Designing a nanobody against MLP-like protein 328

The nanobody in this study covered a surface of MLP-like protein 328 (MLP328) from Arabidopsis thaliana made up of the first β-strand, parts of nearby strands, and a helix with the loop leading into it. Such a surface offers a binder both side chains to pack against and backbone groups to pair with. All structures and binding outcomes described here were computed, and none was measured experimentally.

Target sequence: MATSGTYVTEVPLKGSAEKHYKRWRSENHLFPDAIGHHIQGVTIHDGEWDSHGAIKIWNYTCDGKPEVFKERREIDDENMAVTFRGLEGHVMEQLKVYDVIFQFIQKSPDDIICKITMIWEKQNDDMPEPSNYMKFVKSLAADMDDHVLKA

Starting nanobody: AVQLQASGGGFVQPGGSLRLSCAASGFTFSEYAMGWFRQAPGKEREFVSAISWSGDSTYYADSVKGRFTISRDNSKNTVYLQMNSLRAEDTATYYCAADEWITYSTPKEYDYWGQGTQVTVSS

Computed backbone of the complex, before any changes:
């Protein structure tokens, strides 16, 4: 039986939960200019930038290694949450399930949190747990913070 | 050096209550998630409960939901587990653990572990 699990963390951010959510939900084309040392490109494979069910391809660098990731997103506007469901890519060689949920929660007028939930299942018992990908997605949320606030 | 010192265990009858405490030192407690795990003789260590660094998010194994409550006091560098309506199957050594994020499917993910406190539920 393959090992599976869930990681959960919170990243403190500043400003408006709605603006942060919009960036992750609809404005992924702005990621390379904002955090280009992490994300070198995002392209639409199917749908639109702001569509529930859209499929997008990400070119990124994790632990110094360029990788590609293809995901279908699910949009939950009521909870300001977007889910990236893994379809293909370097991470899917390690994991048969890789779903990452970014939820933005307003705590006070200027303080928000991004709650990151990663649901995963290894391809087999010999694969490592995806702690490196969890560190990576935490850093994306943290580094995007400065680029959302006053736009 | 990091220390996680669990206490508050003991012997209790079914239906009784215990409160476990875990005092932490050697790291910035307010930046870490905390978890409780347990291990009965002959069984693998299993997840019981976890709490985020801020205290805003709490998680429970299905077997303890509604009976156990996790909390933390960052001013005292301490995490607590209030255990109510105790059952014989809750008998185990209870361990606290600390990590940068919550993991509730695989207990080895936590960076730091305490030595545990024994809870025995028996008539």
């Amino acid at each position: 039986m393959a090992t599976s699990g869930t990681y959960v963390t919170e990243v403190p951010l500043k400003g408006s939960a709605e603006k942060h959510y919009k960036r992750w939900r609809s404005e992924n084309h702005l990621f390379p200019d904002a955090i280009g040392h992490h994300i070198q490109g995002v392209t639409i494979h199917d749908g639109e930038w702001d569509s529930h069910g859209a499929i997008k391809i990400w070119n990124y660098t994790c632990d110094g290694k360029p990788e590609v990731f293809k995901e279908r997103r699910e949009i939950d506007d009521e909870n300001m949450a977007v889910t990236f469901r893994g379809l293909e890519g370097h991470v899917m060689e390690q994991l048969k399930v890789y779903d990452v949920i970014f939820q933005f929660i307003q705590k006070s007028p200027d303080d928000i949190i991004c709650k990151i939930t990663m649901i995963w299942e290894k391809q087999n018992d010999d694969m490592p747990e995806p702690s490196n990908y969890m560190k990576f997605v935490k850093s994306l949320a943290a580094d995007m913070d400065d680029h959302v606030l006053k736009a | 050096a990091v220390q996680l010192q669990a206490s508050g265990g003991g012997f209790v009858q079914p239906g009784g209550s215990l409160r476990l405490s875990c005092a932490a030192s050697g790291f910035t407690f307010s930046e870490y998630a905390m978890g409780w795990f347990r291990q009965a003789p002959g069984k693998e260590r299993e997840f019981v409960s976890a709490i985020s660094w801020s205290g805003d998010s709490t998680y429970y194994a299905d077997s303890v939901k509604g009976r156990f409550t996790i909390s933390r006091d960052n001013s005292k560098n301490t995490v607590y587990l209030q255990m109510n309506s105790l059952r014989a199957e809750d008998t185990a050594t209870y361990y606290c653990a600390a990590d940068e994020w919550i993991t509730y499917s695989t207990p080895k993910e936590y960076d730091y572990w305490g030595q545990g406190t024994q809870v025995t539920v028996s008539s």

Residues are numbered sequentially along each chain, without an antibody numbering scheme. In the starting model, the binder's CDR2 loop surrounded target E10 with hydrogen bonds from S52, S54 and S57, while W53 bonded to its backbone. In CDR3, W101 lay between the target's strand and helix, and the following residues ran alongside the strand. Every substitution was made in the binder, on the best design so far, called the baseline.

The first variant, E31D+A33M, was predicted to bind far more loosely than the starting design. Position 31 in CDR1 made no steady target contact with either side chain. Methionine at 33 reached target T9, which alanine had not, but binder S54 lost its hydrogen bond to target E10, and binder Y59 and W101 lost their packing against target V8 and K138, respectively. The larger side chain may have displaced the binder, although it was not tested alone. The baseline stayed unchanged.

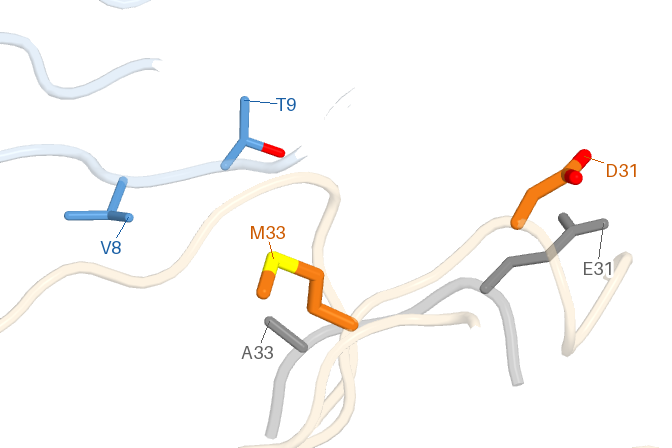
E31D+A33M is shown with target V8 and T9, with old side chains in gray, new ones in orange and target residues in blue. Each close-up shows one of several predicted models, with close polar atoms joined by dashes; the discussion ignores those that don't recur across predictions.

With E31D+W101Y+I102F, the modelled interaction lost much of its strength, and the variant was dropped. W101 had touched target Y7 and T9 on the strand and S131, M134, K135 and K138 on the helix. I102 had packed against target V8 and paired with its backbone. The variant could not be placed reliably, so its contacts are unknown. Tyrosine may have been too small to replace the indole, or phenylalanine too bulky beside the strand.

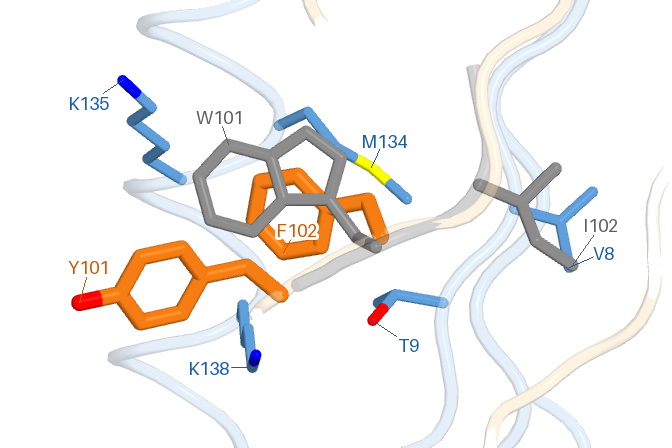
W101Y+I102F is shown with target V8, T9, M134, K135 and K138, with the old binder laid onto the new pose.

Y104L appeared to boost predicted binding. Tyrosine had packed against target T6, and leucine kept that contact while adding a hydrogen bond between the two backbones. The smaller, nonpolar side chain plausibly fitted more easily along the strand. This variant became the baseline.

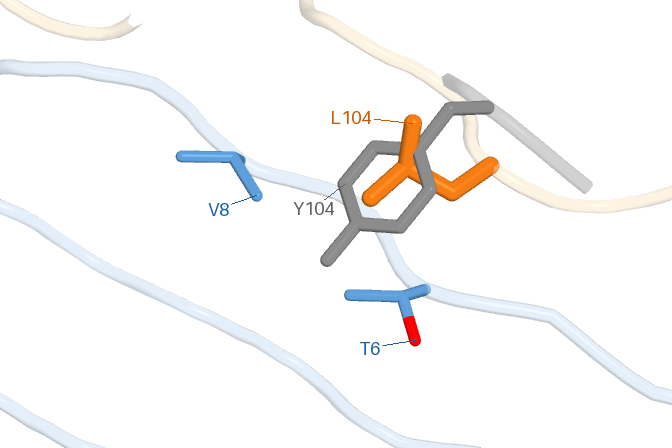
Y104L is shown with target T6 and V8.

Computed binding after I102Y was far worse than that of the baseline. Isoleucine had supplied packing and a backbone hydrogen bond at target V8, whereas tyrosine left the binder without a dependable placement. A β-branched residue favors an extended backbone, which may explain why isoleucine suited this position better than an aromatic ring. I102 was retained.

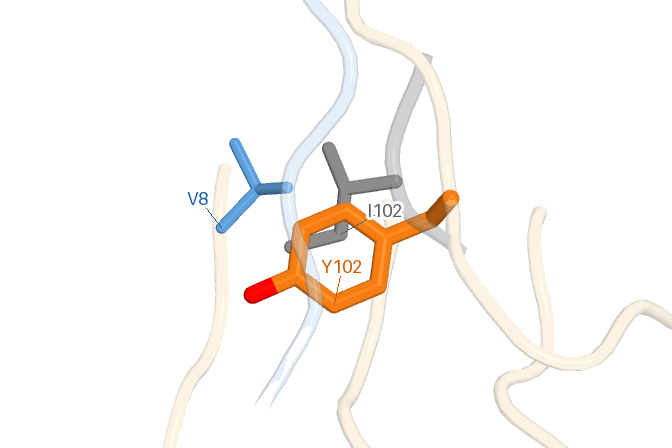
I102Y is shown with target V8.

S57T+T103R was predicted to bind on par with the baseline. Threonine at 57 preserved the hydrogen bond to target E10. Arginine at 103 packed against target Y7 as threonine had, and added a hydrogen bond to it and a salt bridge to target E129. Binder T106 gained contacts too. These additions brought no evident advantage, and the pair was not carried forward.

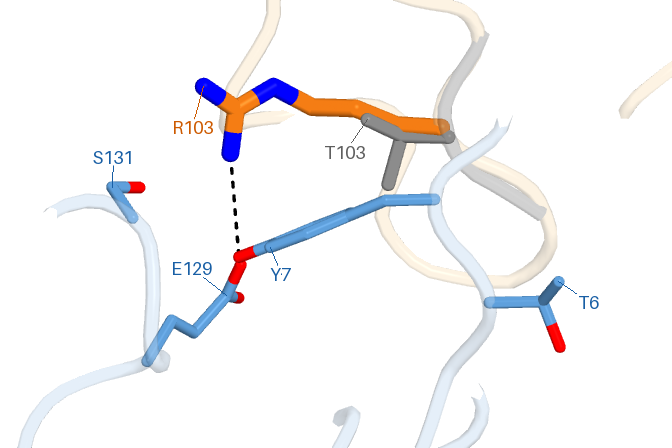
T103R is shown with target T6, Y7, E129 and S131.

The modelled interaction of E31D+L104Y+S105D was much weaker than the baseline's. D31 stayed clear of the target, and the return to tyrosine at 104 came with loss of the backbone bond to target T6. Where S105 had only grazed the surface, aspartate packed against target G5 and hydrogen-bonded to T6. Stripping water from a carboxylate may have cost more than those bonds repaid, but its effect cannot be separated from the tyrosine's. The variant was set aside.

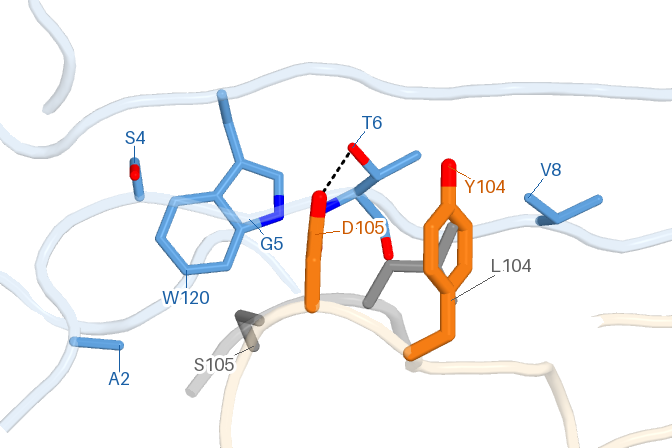
L104Y+S105D is shown with target A2, S4, G5, T6, V8 and W120.

E31D+L104F appeared neutral in the prediction, leaving the baseline in place. D31 again made no lasting contact, and phenylalanine kept both of leucine's interactions with target T6. Position 104 could evidently accommodate a ring, so size alone was unlikely to be tyrosine's drawback.

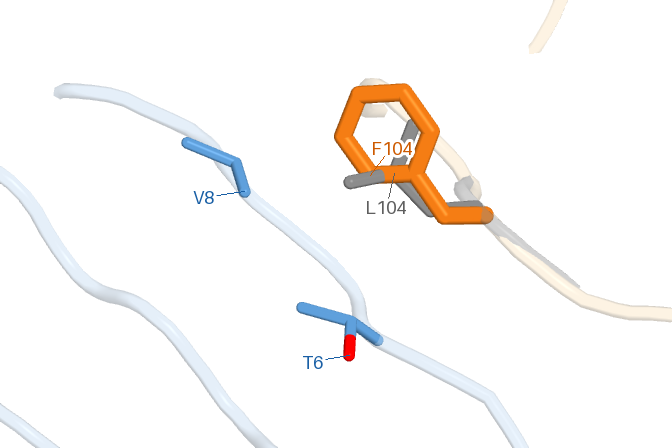
L104F is shown with target T6 and V8.

Predicted binding after E31D+L104Y+E109Q was worse than that of the baseline, which was kept. Position 31 remained out of contact, and Q109 only brushed target E129, where the baseline's glutamate had no steady partner. This time tyrosine retained both the packing and the backbone bond at target T6. The contacts did not explain the decline, and they showed that tyrosine need not break that bond.

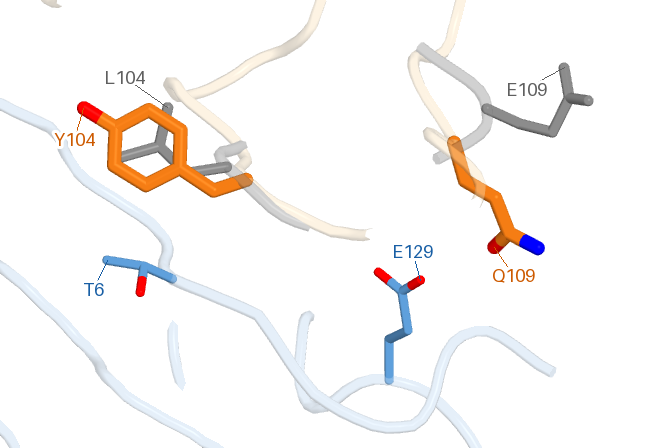
L104Y+E109Q is shown with target T6 and E129.

S57T+S105G was predicted to bind more tightly than the baseline. T57 maintained serine's hydrogen bond to target E10. S105 had lightly touched target S4, G5, T6 and W120, whereas glycine grazed only S4. Glycine may have relieved crowding or let the loop turn more easily, though neither substitution was tested alone. Both entered the baseline.

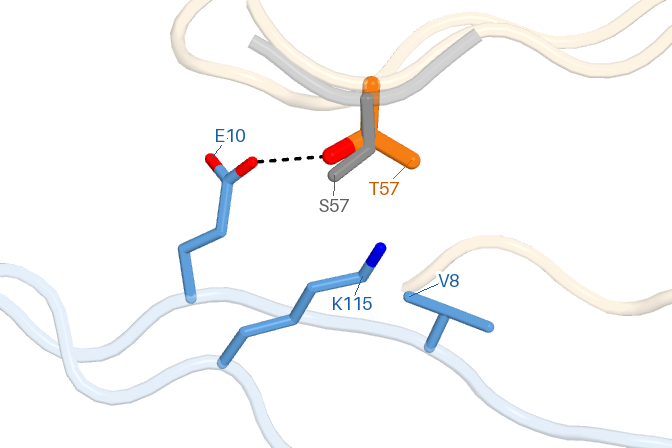
S57T is shown with target V8, E10 and K115.

With T106S+K108D+E109Q, the computed interaction lost strength. Position 106 exchanged packing against target A2 for a hydrogen bond to target E129. At two positions previously without steady contacts, D108 brushed target M1 and Q109 rested against target E129. Losing threonine's methyl group may have mattered, but E109Q had also appeared in an earlier unfavorable variant. None of the three was adopted here.

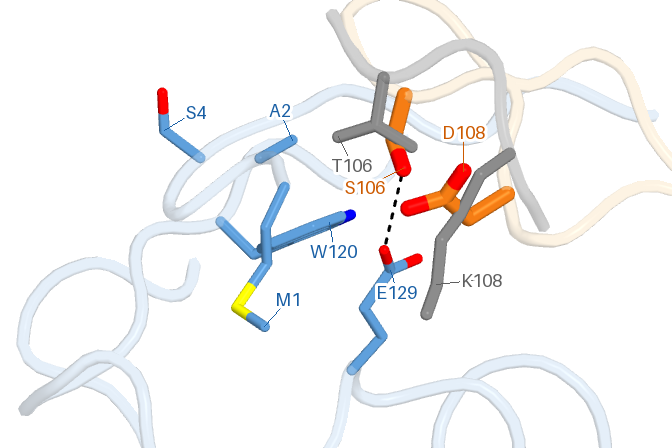
T106S+K108D is shown with target M1, A2, S4, W120 and E129.

L104F+K108D appeared to leave predicted binding about the same. Phenylalanine again matched leucine at target T6, and neither residue at 108 held a contact. Elsewhere, gains that included a salt bridge from binder E100 to target K135 accompanied the loss of packing between binder W53 and target I113. The baseline did not change.

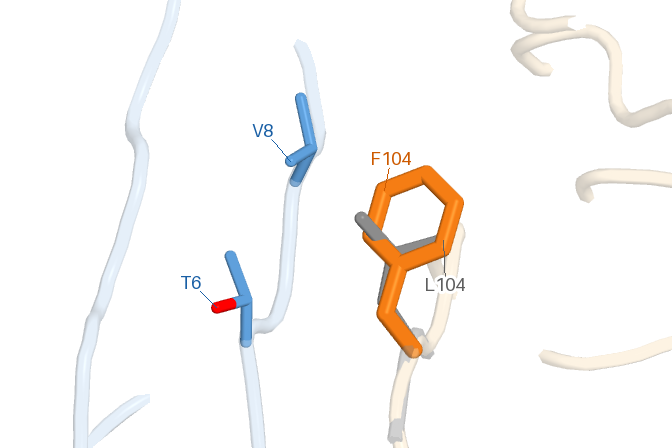
L104F is shown beside target T6 and V8.

Modelled binding after D56H+T103A was worse than that of the baseline. Histidine removed an acid from the vicinity of target E10 and packed against target K107 and I113, but gave up aspartate's salt bridge to K107. Binder W53 also lost contact with target I113, while alanine at 103 still touched target Y7. The salt bridge may have been worth more than the new packing, although the smaller residue at 103 could also have contributed. The variant was dropped.

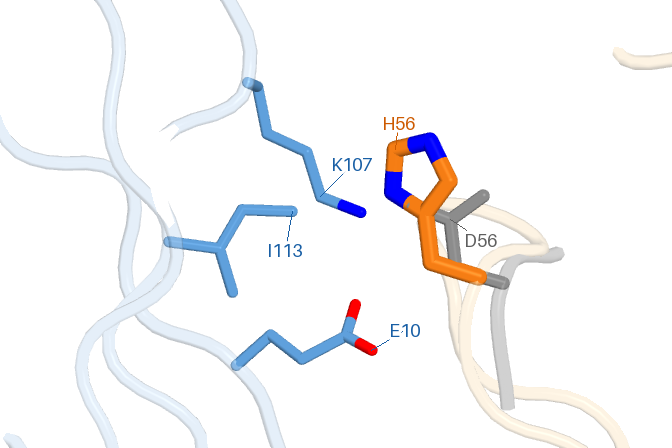
D56H is shown with target E10, K107 and I113.

T103R+P107F+K108D was predicted to bind more tightly and became the baseline. Arginine again added a hydrogen bond to target Y7 and a salt bridge to target E129, and binder T106 gained packing against target W120 and E129. Positions 107 and 108 had no steady target contact before or after. Since T103R and K108D had each appeared in neutral variants, the benefit may have depended on the combination, perhaps because replacing proline let the loop settle differently.

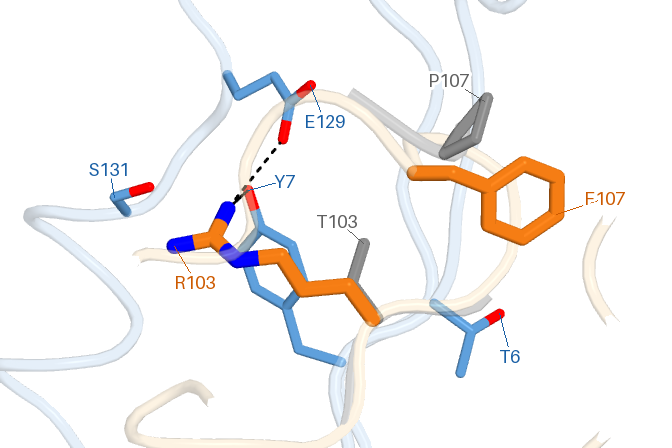
T103R+P107F is shown with target T6, Y7, E129 and S131.

The S30D variant kept about the same computed strength as the baseline and was not adopted. Neither serine nor aspartate at this CDR1 position engaged the target. Farther away, binder D56 gained packing against target K107, and binder T106 lost a hydrogen bond to target E129.

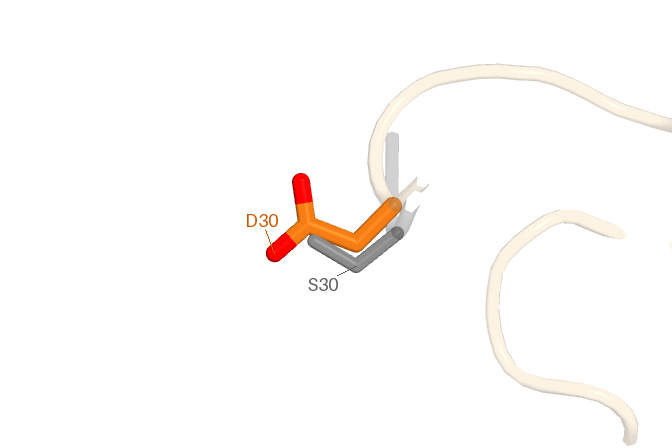
S30D is shown with no target residue close enough to be drawn.

L104Y+F107L appeared to compromise predicted binding and was not kept. Tyrosine preserved the backbone bond to target T6 but lost leucine's packing there. L107 just reached target E129, which phenylalanine had not, and binder R103 gained a hydrogen bond to target S131. The result agreed with the earlier preference against tyrosine at 104, although F107L may have shared responsibility.

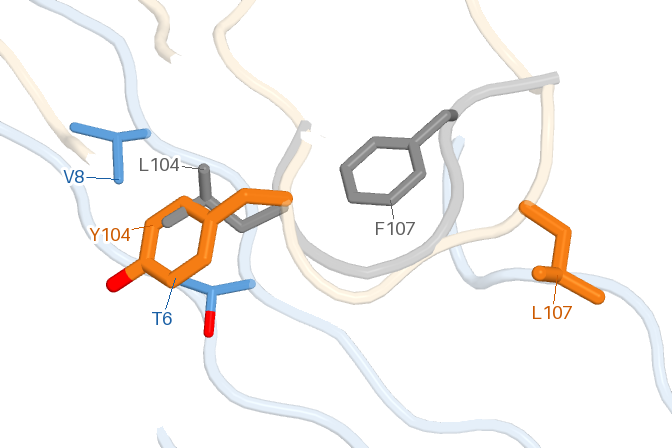
L104Y+F107L is shown with target T6 and V8.

The best design overall carried S57T+T103R+Y104L+S105G+P107F+K108D. It was predicted to bind far better than the starting nanobody, and its interface was modelled with confidence.

Final nanobody: AVQLQASGGGFVQPGGSLRLSCAASGFTFSEYAMGWFRQAPGKEREFVSAISWSGDTTYYADSVKGRFTISRDNSKNTVYLQMNSLRAEDTATYYCAADEWIRLGTFDEYDYWGQGTQVTVSS

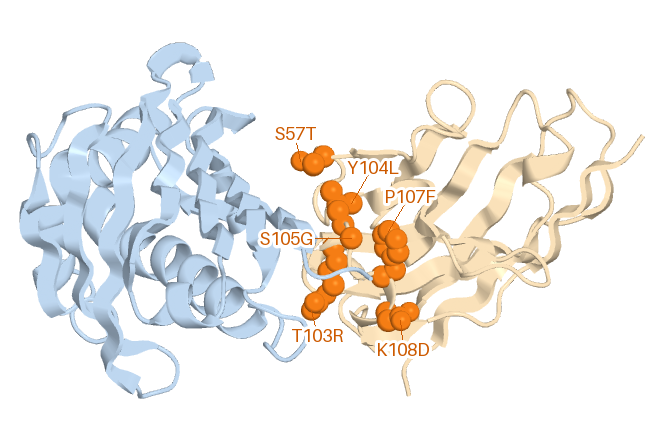
The final complex is shown with the target in pale blue, the binder in pale orange and the side chains that differ from the start as orange spheres.

Against this surface, the predictions favored a CDR3 that paired with the target's first strand, through backbone bonds from binder 102 to target V8 and from binder 104 to target T6. The preferred side chains were tryptophan at 101, spanning strand and helix, isoleucine at 102, and a nonpolar leucine or phenylalanine at 104. Glycine at 105 was favored together with T57. Arginine at 103, reaching target Y7 and E129, was favored together with F107 and D108, with binder T106 lying against target W120 and E129.

In CDR2, the favored designs kept small hydroxyl side chains at 52, 54 and 57 around target E10, tryptophan at 53 against target P12, and aspartate at 56 opposite target K107. The predictions argued most directly against tyrosine at binder positions 102 and 104. They also disfavored variants containing A33M, W101Y+I102F, S105D, T106S, E109Q or D56H+T103A, although none of those substitutions was tested alone.